Scientist: The target is a calcineurin-like phosphoesterase domain-containing protein: MEGKRVIWFLGDVHGRFDHVIRLVKLHRPEAVVFLGDLECSLPLDMILRPIFDITEIWFIHGNHDSGFPAYWHNLYGCGLAERSLHGRVVEIAGYRIAGLGGTFESQVWLPGSPDTGIQSYADYLDRLAIRPQHEDIVATKKQHALSAIYPDDYFTLAMERADILICHEAPSCHPHGYSEIDELAQAMGAKMVVHGHHHDSLDYRSEWPRLGFEAHGVAFRSIMAIDGSVIN

The starting binder is a nanobody: QWQLVESGGGLVQAGGSLRLSCTASGFTFPPQLMGWYRQTAGNEREWVAFIMLSGATLYADSVKGRFTISRDNAKNTVYLQMNSLKPEDTAVYYCATPNPDSEELFSWGQGTPVTVSS

Where do they meet?

Colleague: Every structure and binding outcome here is computed, not measured, and numbering is sequential along each chain, with no antibody scheme. Binder L33 in CDR1 and F50, M52, A56 and L58 in CDR2 surround the target's F155, on a hydrophobic helical patch that includes Y154, A158 and M159. Binder Q32 and S54 reach another helix, carrying E183, Q186 and A187, while CDR3 meets the target's loop residue R161.

Scientist: How would you categorise F50→R: affinity-enhancing, reducing or neutral?

Colleague: Neutral, by prediction. Arginine lies against target F155 and M159 as phenylalanine does, probably using its hydrocarbon stem. Binder F106 gains contact with M159, while binder E104 loses its backbone hydrogen bond to target R161. F50 stays.

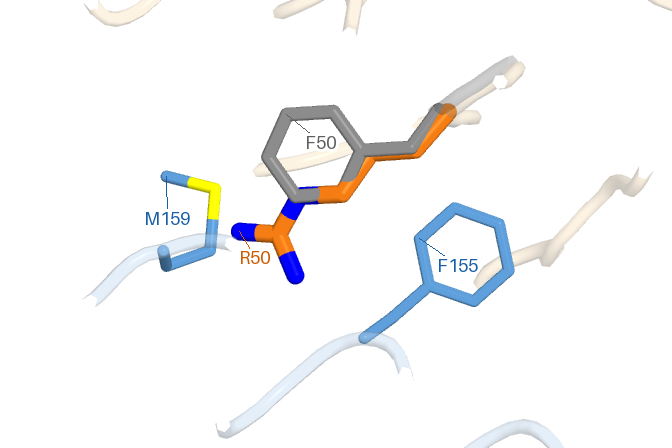
F50→R beside target F155 and M159, with the old side chain gray, the new one orange and target residues blue. In every panel, a dashed line is a polar contact in that particular model; some don't hold up in repeat predictions, and the text doesn't count them.

Scientist: Does Q32→Y/L33→I/L58→N improve affinity?

Colleague: No, predicted affinity drops sharply. Y32 loses glutamine's hydrogen bond to target Q186, and I33 leaves target F155 and A158 for M159. N58 adds hydrogen bonds to target Q119 and D152, but puts a polar amide against P151 and F155. Poorer hydrophobic cover of F155 may be the cost, though no single substitution can be blamed.

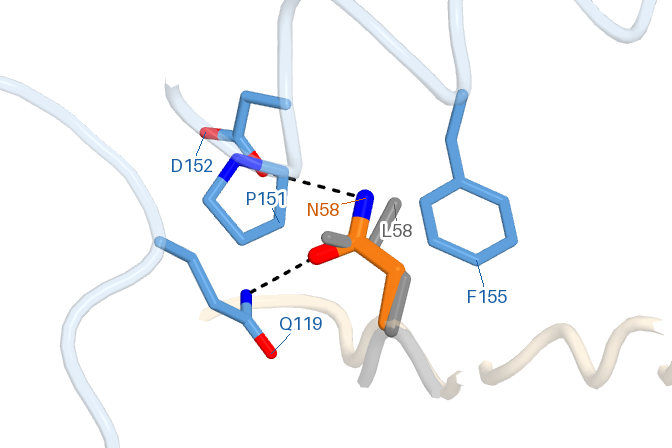
L58→N with target Q119, P151, D152 and F155.

Scientist: Is the binder worse after P100→L than the best design so far?

Colleague: No, it is predicted to bind about the same. This CDR3 proline only grazes the target. Leucine rests against target G189, a contact apparently too peripheral to matter, so P100 stays.

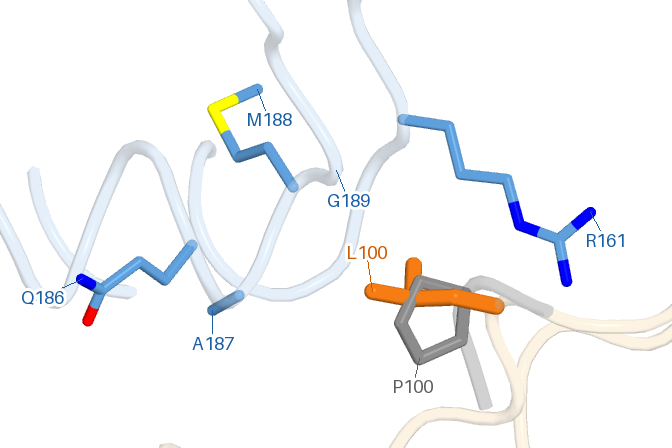
P100→L near target R161, Q186, A187 and G189.

Scientist: Is the L33→F variant going to bind worse?

Colleague: Yes, worse in the prediction. Leucine touches target F155 and A158; phenylalanine keeps A158 but trades F155 for A187. The larger ring may not fit where leucine sits.

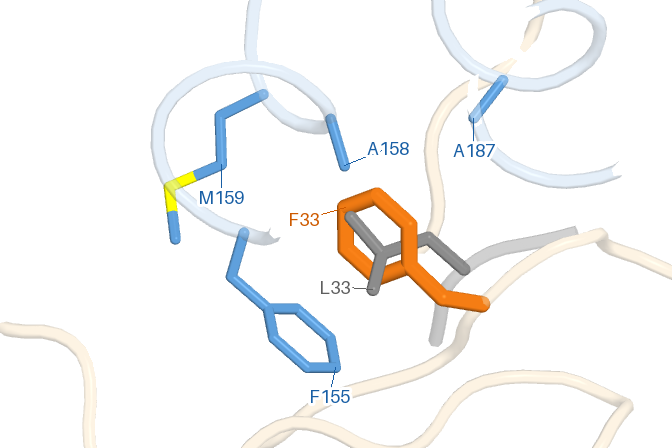
L33→F with target F155, A158, M159 and A187.

Scientist: Where does M52→R stand relative to the best design so far?

Colleague: Far behind in predicted binding. Methionine nestles against target Y154, F155 and E183. The variant has no reliably modelled placement, so its contacts are unknown. Burying a charge beside those rings plausibly costs more than the nearby glutamate could repay.

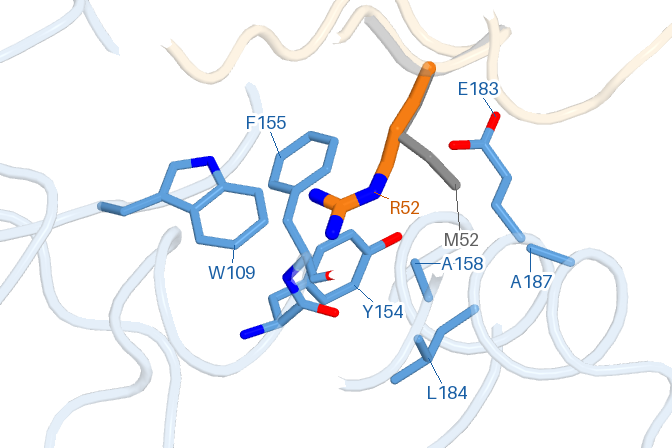
M52→R, laid onto the earlier design's pose, among target Y154, F155, A158 and E183.

Scientist: Which category fits M52→V/A56→L/L58→V?

Colleague: Strongly affinity-reducing, as computed. All three original residues touch target F155, and binder A56 also meets target W109. The variant's binding geometry is uncertain. The valines may fall short while leucine crowds alanine's space, so hydrophobicity alone seems insufficient.

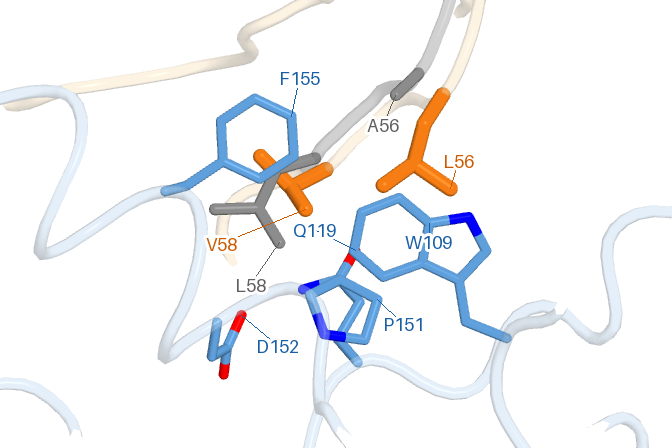
L58→V and A56→L with target W109, Q119, P151 and F155.

Scientist: Can you tell me whether L58→F improves affinity?

Colleague: It doesn't; predicted affinity falls steeply. Leucine fits against target Q119, P151 and F155, whereas phenylalanine yields no trustworthy arrangement of the complex. I suspect the rigid ring is too bulky there.

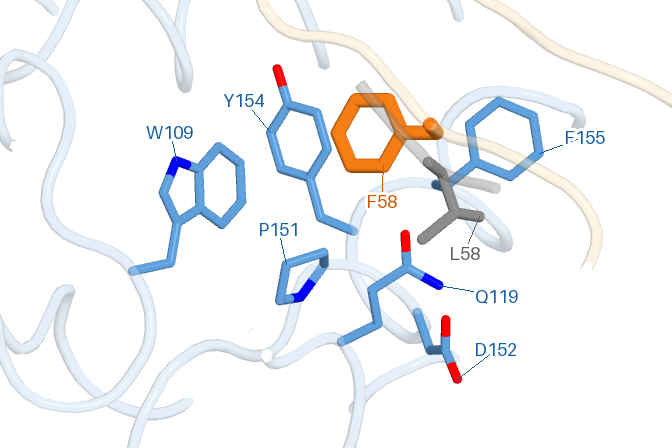
L58→F with target Q119, P151, D152 and F155.

Scientist: Does F50→V make a worse binder?

Colleague: No, modelled binding is about the same. Valine still reaches target F155 and M159, and binder F106 joins it on M159, perhaps making up for the missing ring.

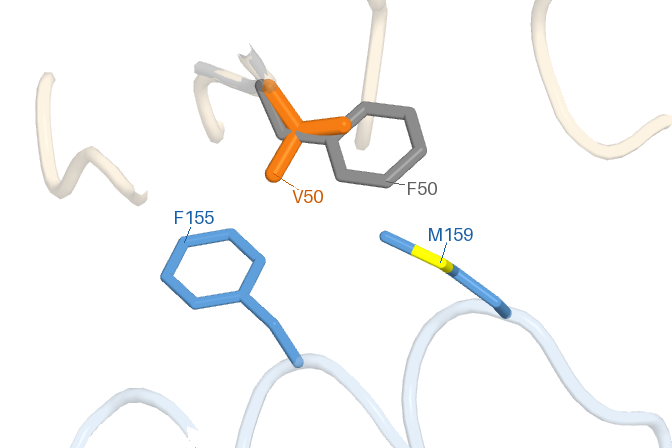
F50→V beside target F155 and M159.

Scientist: Is F50→W going to bind worse?

Colleague: No, about equally, by prediction. Tryptophan keeps the same two neighbours. Binder N99, S102 and E104 lose their backbone hydrogen bonds to target R161, while binder P100 settles against it, suggesting those bonds are replaceable. The start remains the best design so far.

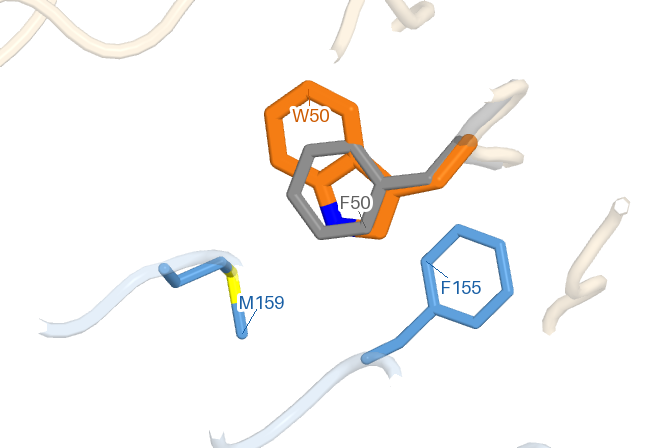
F50→W beside target F155 and M159.

Scientist: Where does S54→G stand against it?

Colleague: Ahead in predicted binding, so G54 is carried forward. This CDR2 position loses its side-chain hydrogen bond to target E183 but keeps the backbone one, and binder Q32 now touches E183 too. Glycine may let the loop settle more comfortably, although the contacts alone don't establish that.

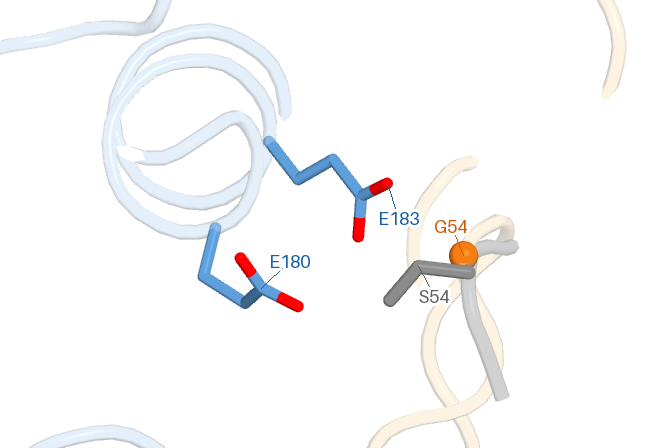
S54→G with target E180 and E183.

Scientist: Is L58→G enhancing, reducing or neutral?

Colleague: Affinity-reducing in the prediction. Leucine here contacts target Q119, P151, D152 and F155, while glycine hardly brushes Q119 and F155, probably leaving a gap. Among other shifts, binder D61 approaches the like-charged target D152, and binder K64 loses its hydrogen bond to target G117.

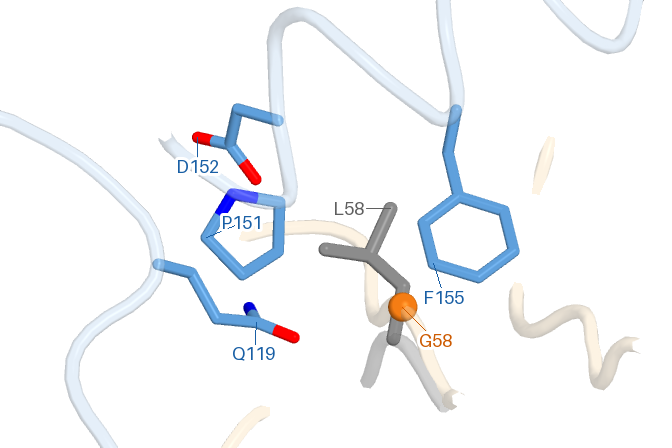
L58→G with target Q119, P151, D152 and F155.

Scientist: Does Y59→N/N99→E/E104→Y improve affinity?

Colleague: No, computed affinity is steady, and the variant isn't kept. N59 and E99 retain the bonds to target Q119 and R161 respectively, presumably because these use the backbone. Y104 has no lasting target contact. A new salt bridge from binder E103 to target R96 may offset that loss and others at binder Q32 and K64.

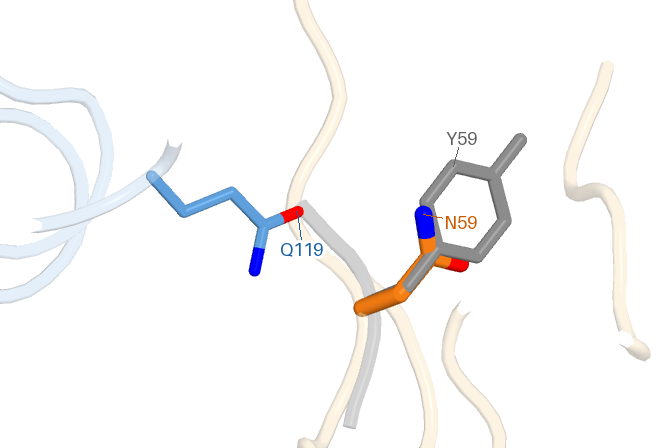
Y59→N beside target Q119.

Scientist: Is the binder worse after F50→V/A56→R/L58→Y?

Colleague: Yes, it is predicted to bind far worse. The original residues all border target F155, and the variant cannot be placed with confidence. Since F50→V alone is neutral in the starting design, crowding at binder positions 56 and 58 is the likelier cause.

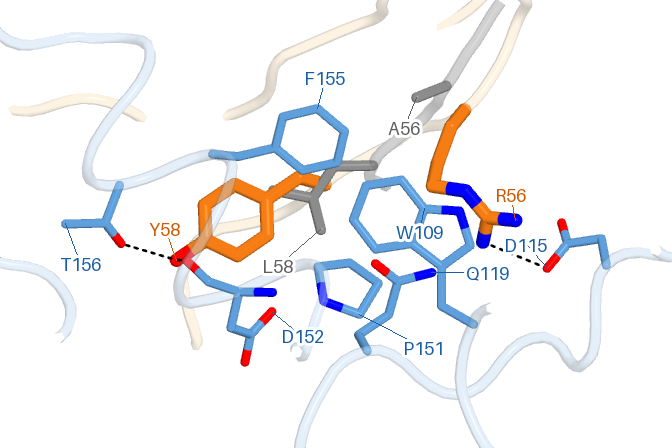
L58→Y and A56→R with target W109, Q119, P151, D152 and F155.

Scientist: Will the L58→R variant bind worse?

Colleague: Yes, far worse, as modelled. Arginine forms a salt bridge with target D152 and still touches F155, but gives up leucine's packing against Q119 and P151. The charge pair seems a poor exchange for a close nonpolar fit.

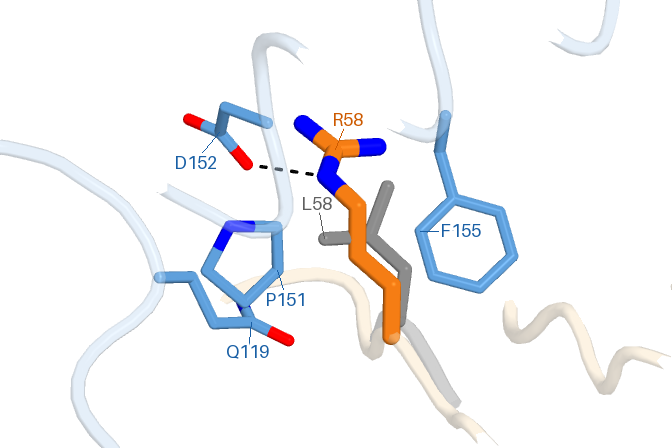
L58→R with target Q119, P151, D152 and F155.

Scientist: Where does Q32→I stand relative to the best design so far?

Colleague: Ahead, by prediction, so I32 joins G54. Isoleucine loses the hydrogen bond to target Q186 but stays against E183, Q186 and A187. A compact hydrophobe may better suit the alanine and the carbon stems of its polar neighbours.

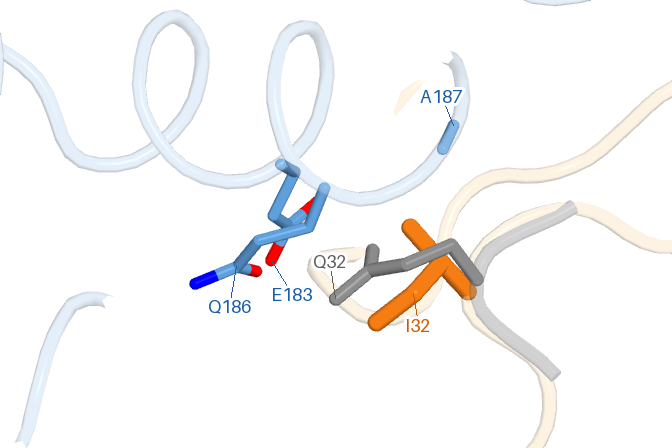
Q32→I with target E183, Q186 and A187.

Scientist: How would you categorise I32→W/F50→V/P100→E?

Colleague: Strongly affinity-reducing in the prediction. W32 loses contact with target E183, and binder L33 with target M159. V50 keeps its position's contacts, and E100 leans on target R161. Tryptophan's bulk is a reasonable suspect, but this variant doesn't isolate it.

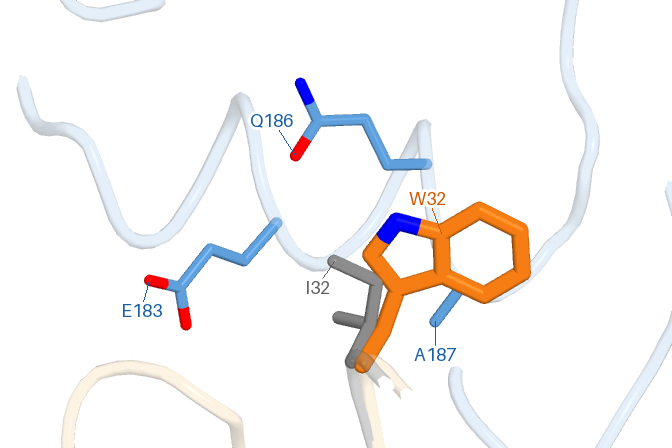
I32→W with target E183, Q186 and A187.

Scientist: Does F50→L/P98→N/S102→L improve affinity?

Colleague: Yes, predicted affinity improves, and all three are kept. L50 preserves packing against target F155 and M159. In CDR3, where P98 has no persistent contact, N98 touches target A187 and hydrogen-bonds to its backbone. Binder position 102 goes from skimming target R161 to a backbone hydrogen bond with it; binder E104 gains one too, and binder L105 lies against that arginine. CDR3 may be better seated, but the credit belongs to the set.

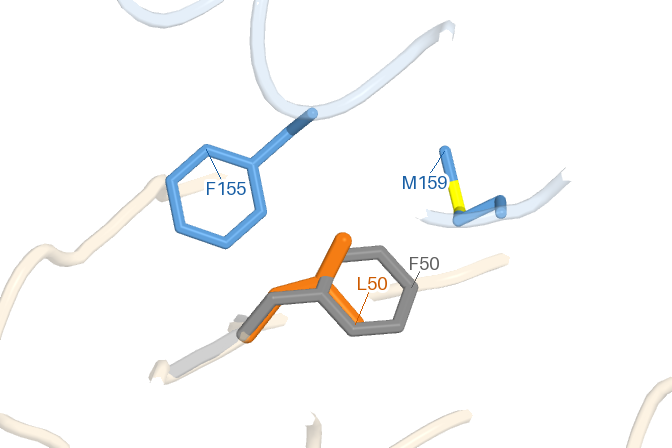
F50→L beside target F155 and M159.

Scientist: Which design is best overall?

Colleague: The one carrying Q32→I/F50→L/S54→G/P98→N/S102→L. Its interface is confidently modelled, and it is predicted to bind far better than the start. Its sequence is: QWQLVESGGGLVQAGGSLRLSCTASGFTFPPILMGWYRQTAGNEREWVALIMLGGATLYADSVKGRFTISRDNAKNTVYLQMNSLKPEDTAVYYCATNNPDLEELFSWGQGTPVTVSS

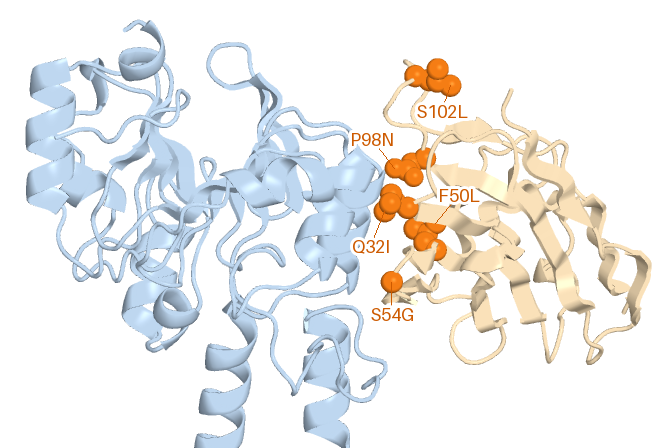
The final complex, with the target pale blue, the binder pale orange and side chains that differ from the start as orange spheres.

Scientist: What does this target want from a binder?

Colleague: The predictions favor closely fitted nonpolar side chains around target F155: binder L33, M52 and L58, probably with a small residue like A56, though that position only changes in combinations. Binder position 50 tolerates varied sizes and even a charge. Against the target's E183 to A187 stretch, they favor isoleucine at 32 and glycine at 54. N98 and L102, judged together with L50, accompany closer CDR3 contact with target A187 and R161.

They disfavor phenylalanine at 33, arginine at 52, and phenylalanine, arginine or glycine at 58. Aromatics at 32 and larger residues at 56 appear only in poorly ranked combinations. Around target F155, a new hydrogen bond or salt bridge is not expected to make up for lost hydrophobic fit.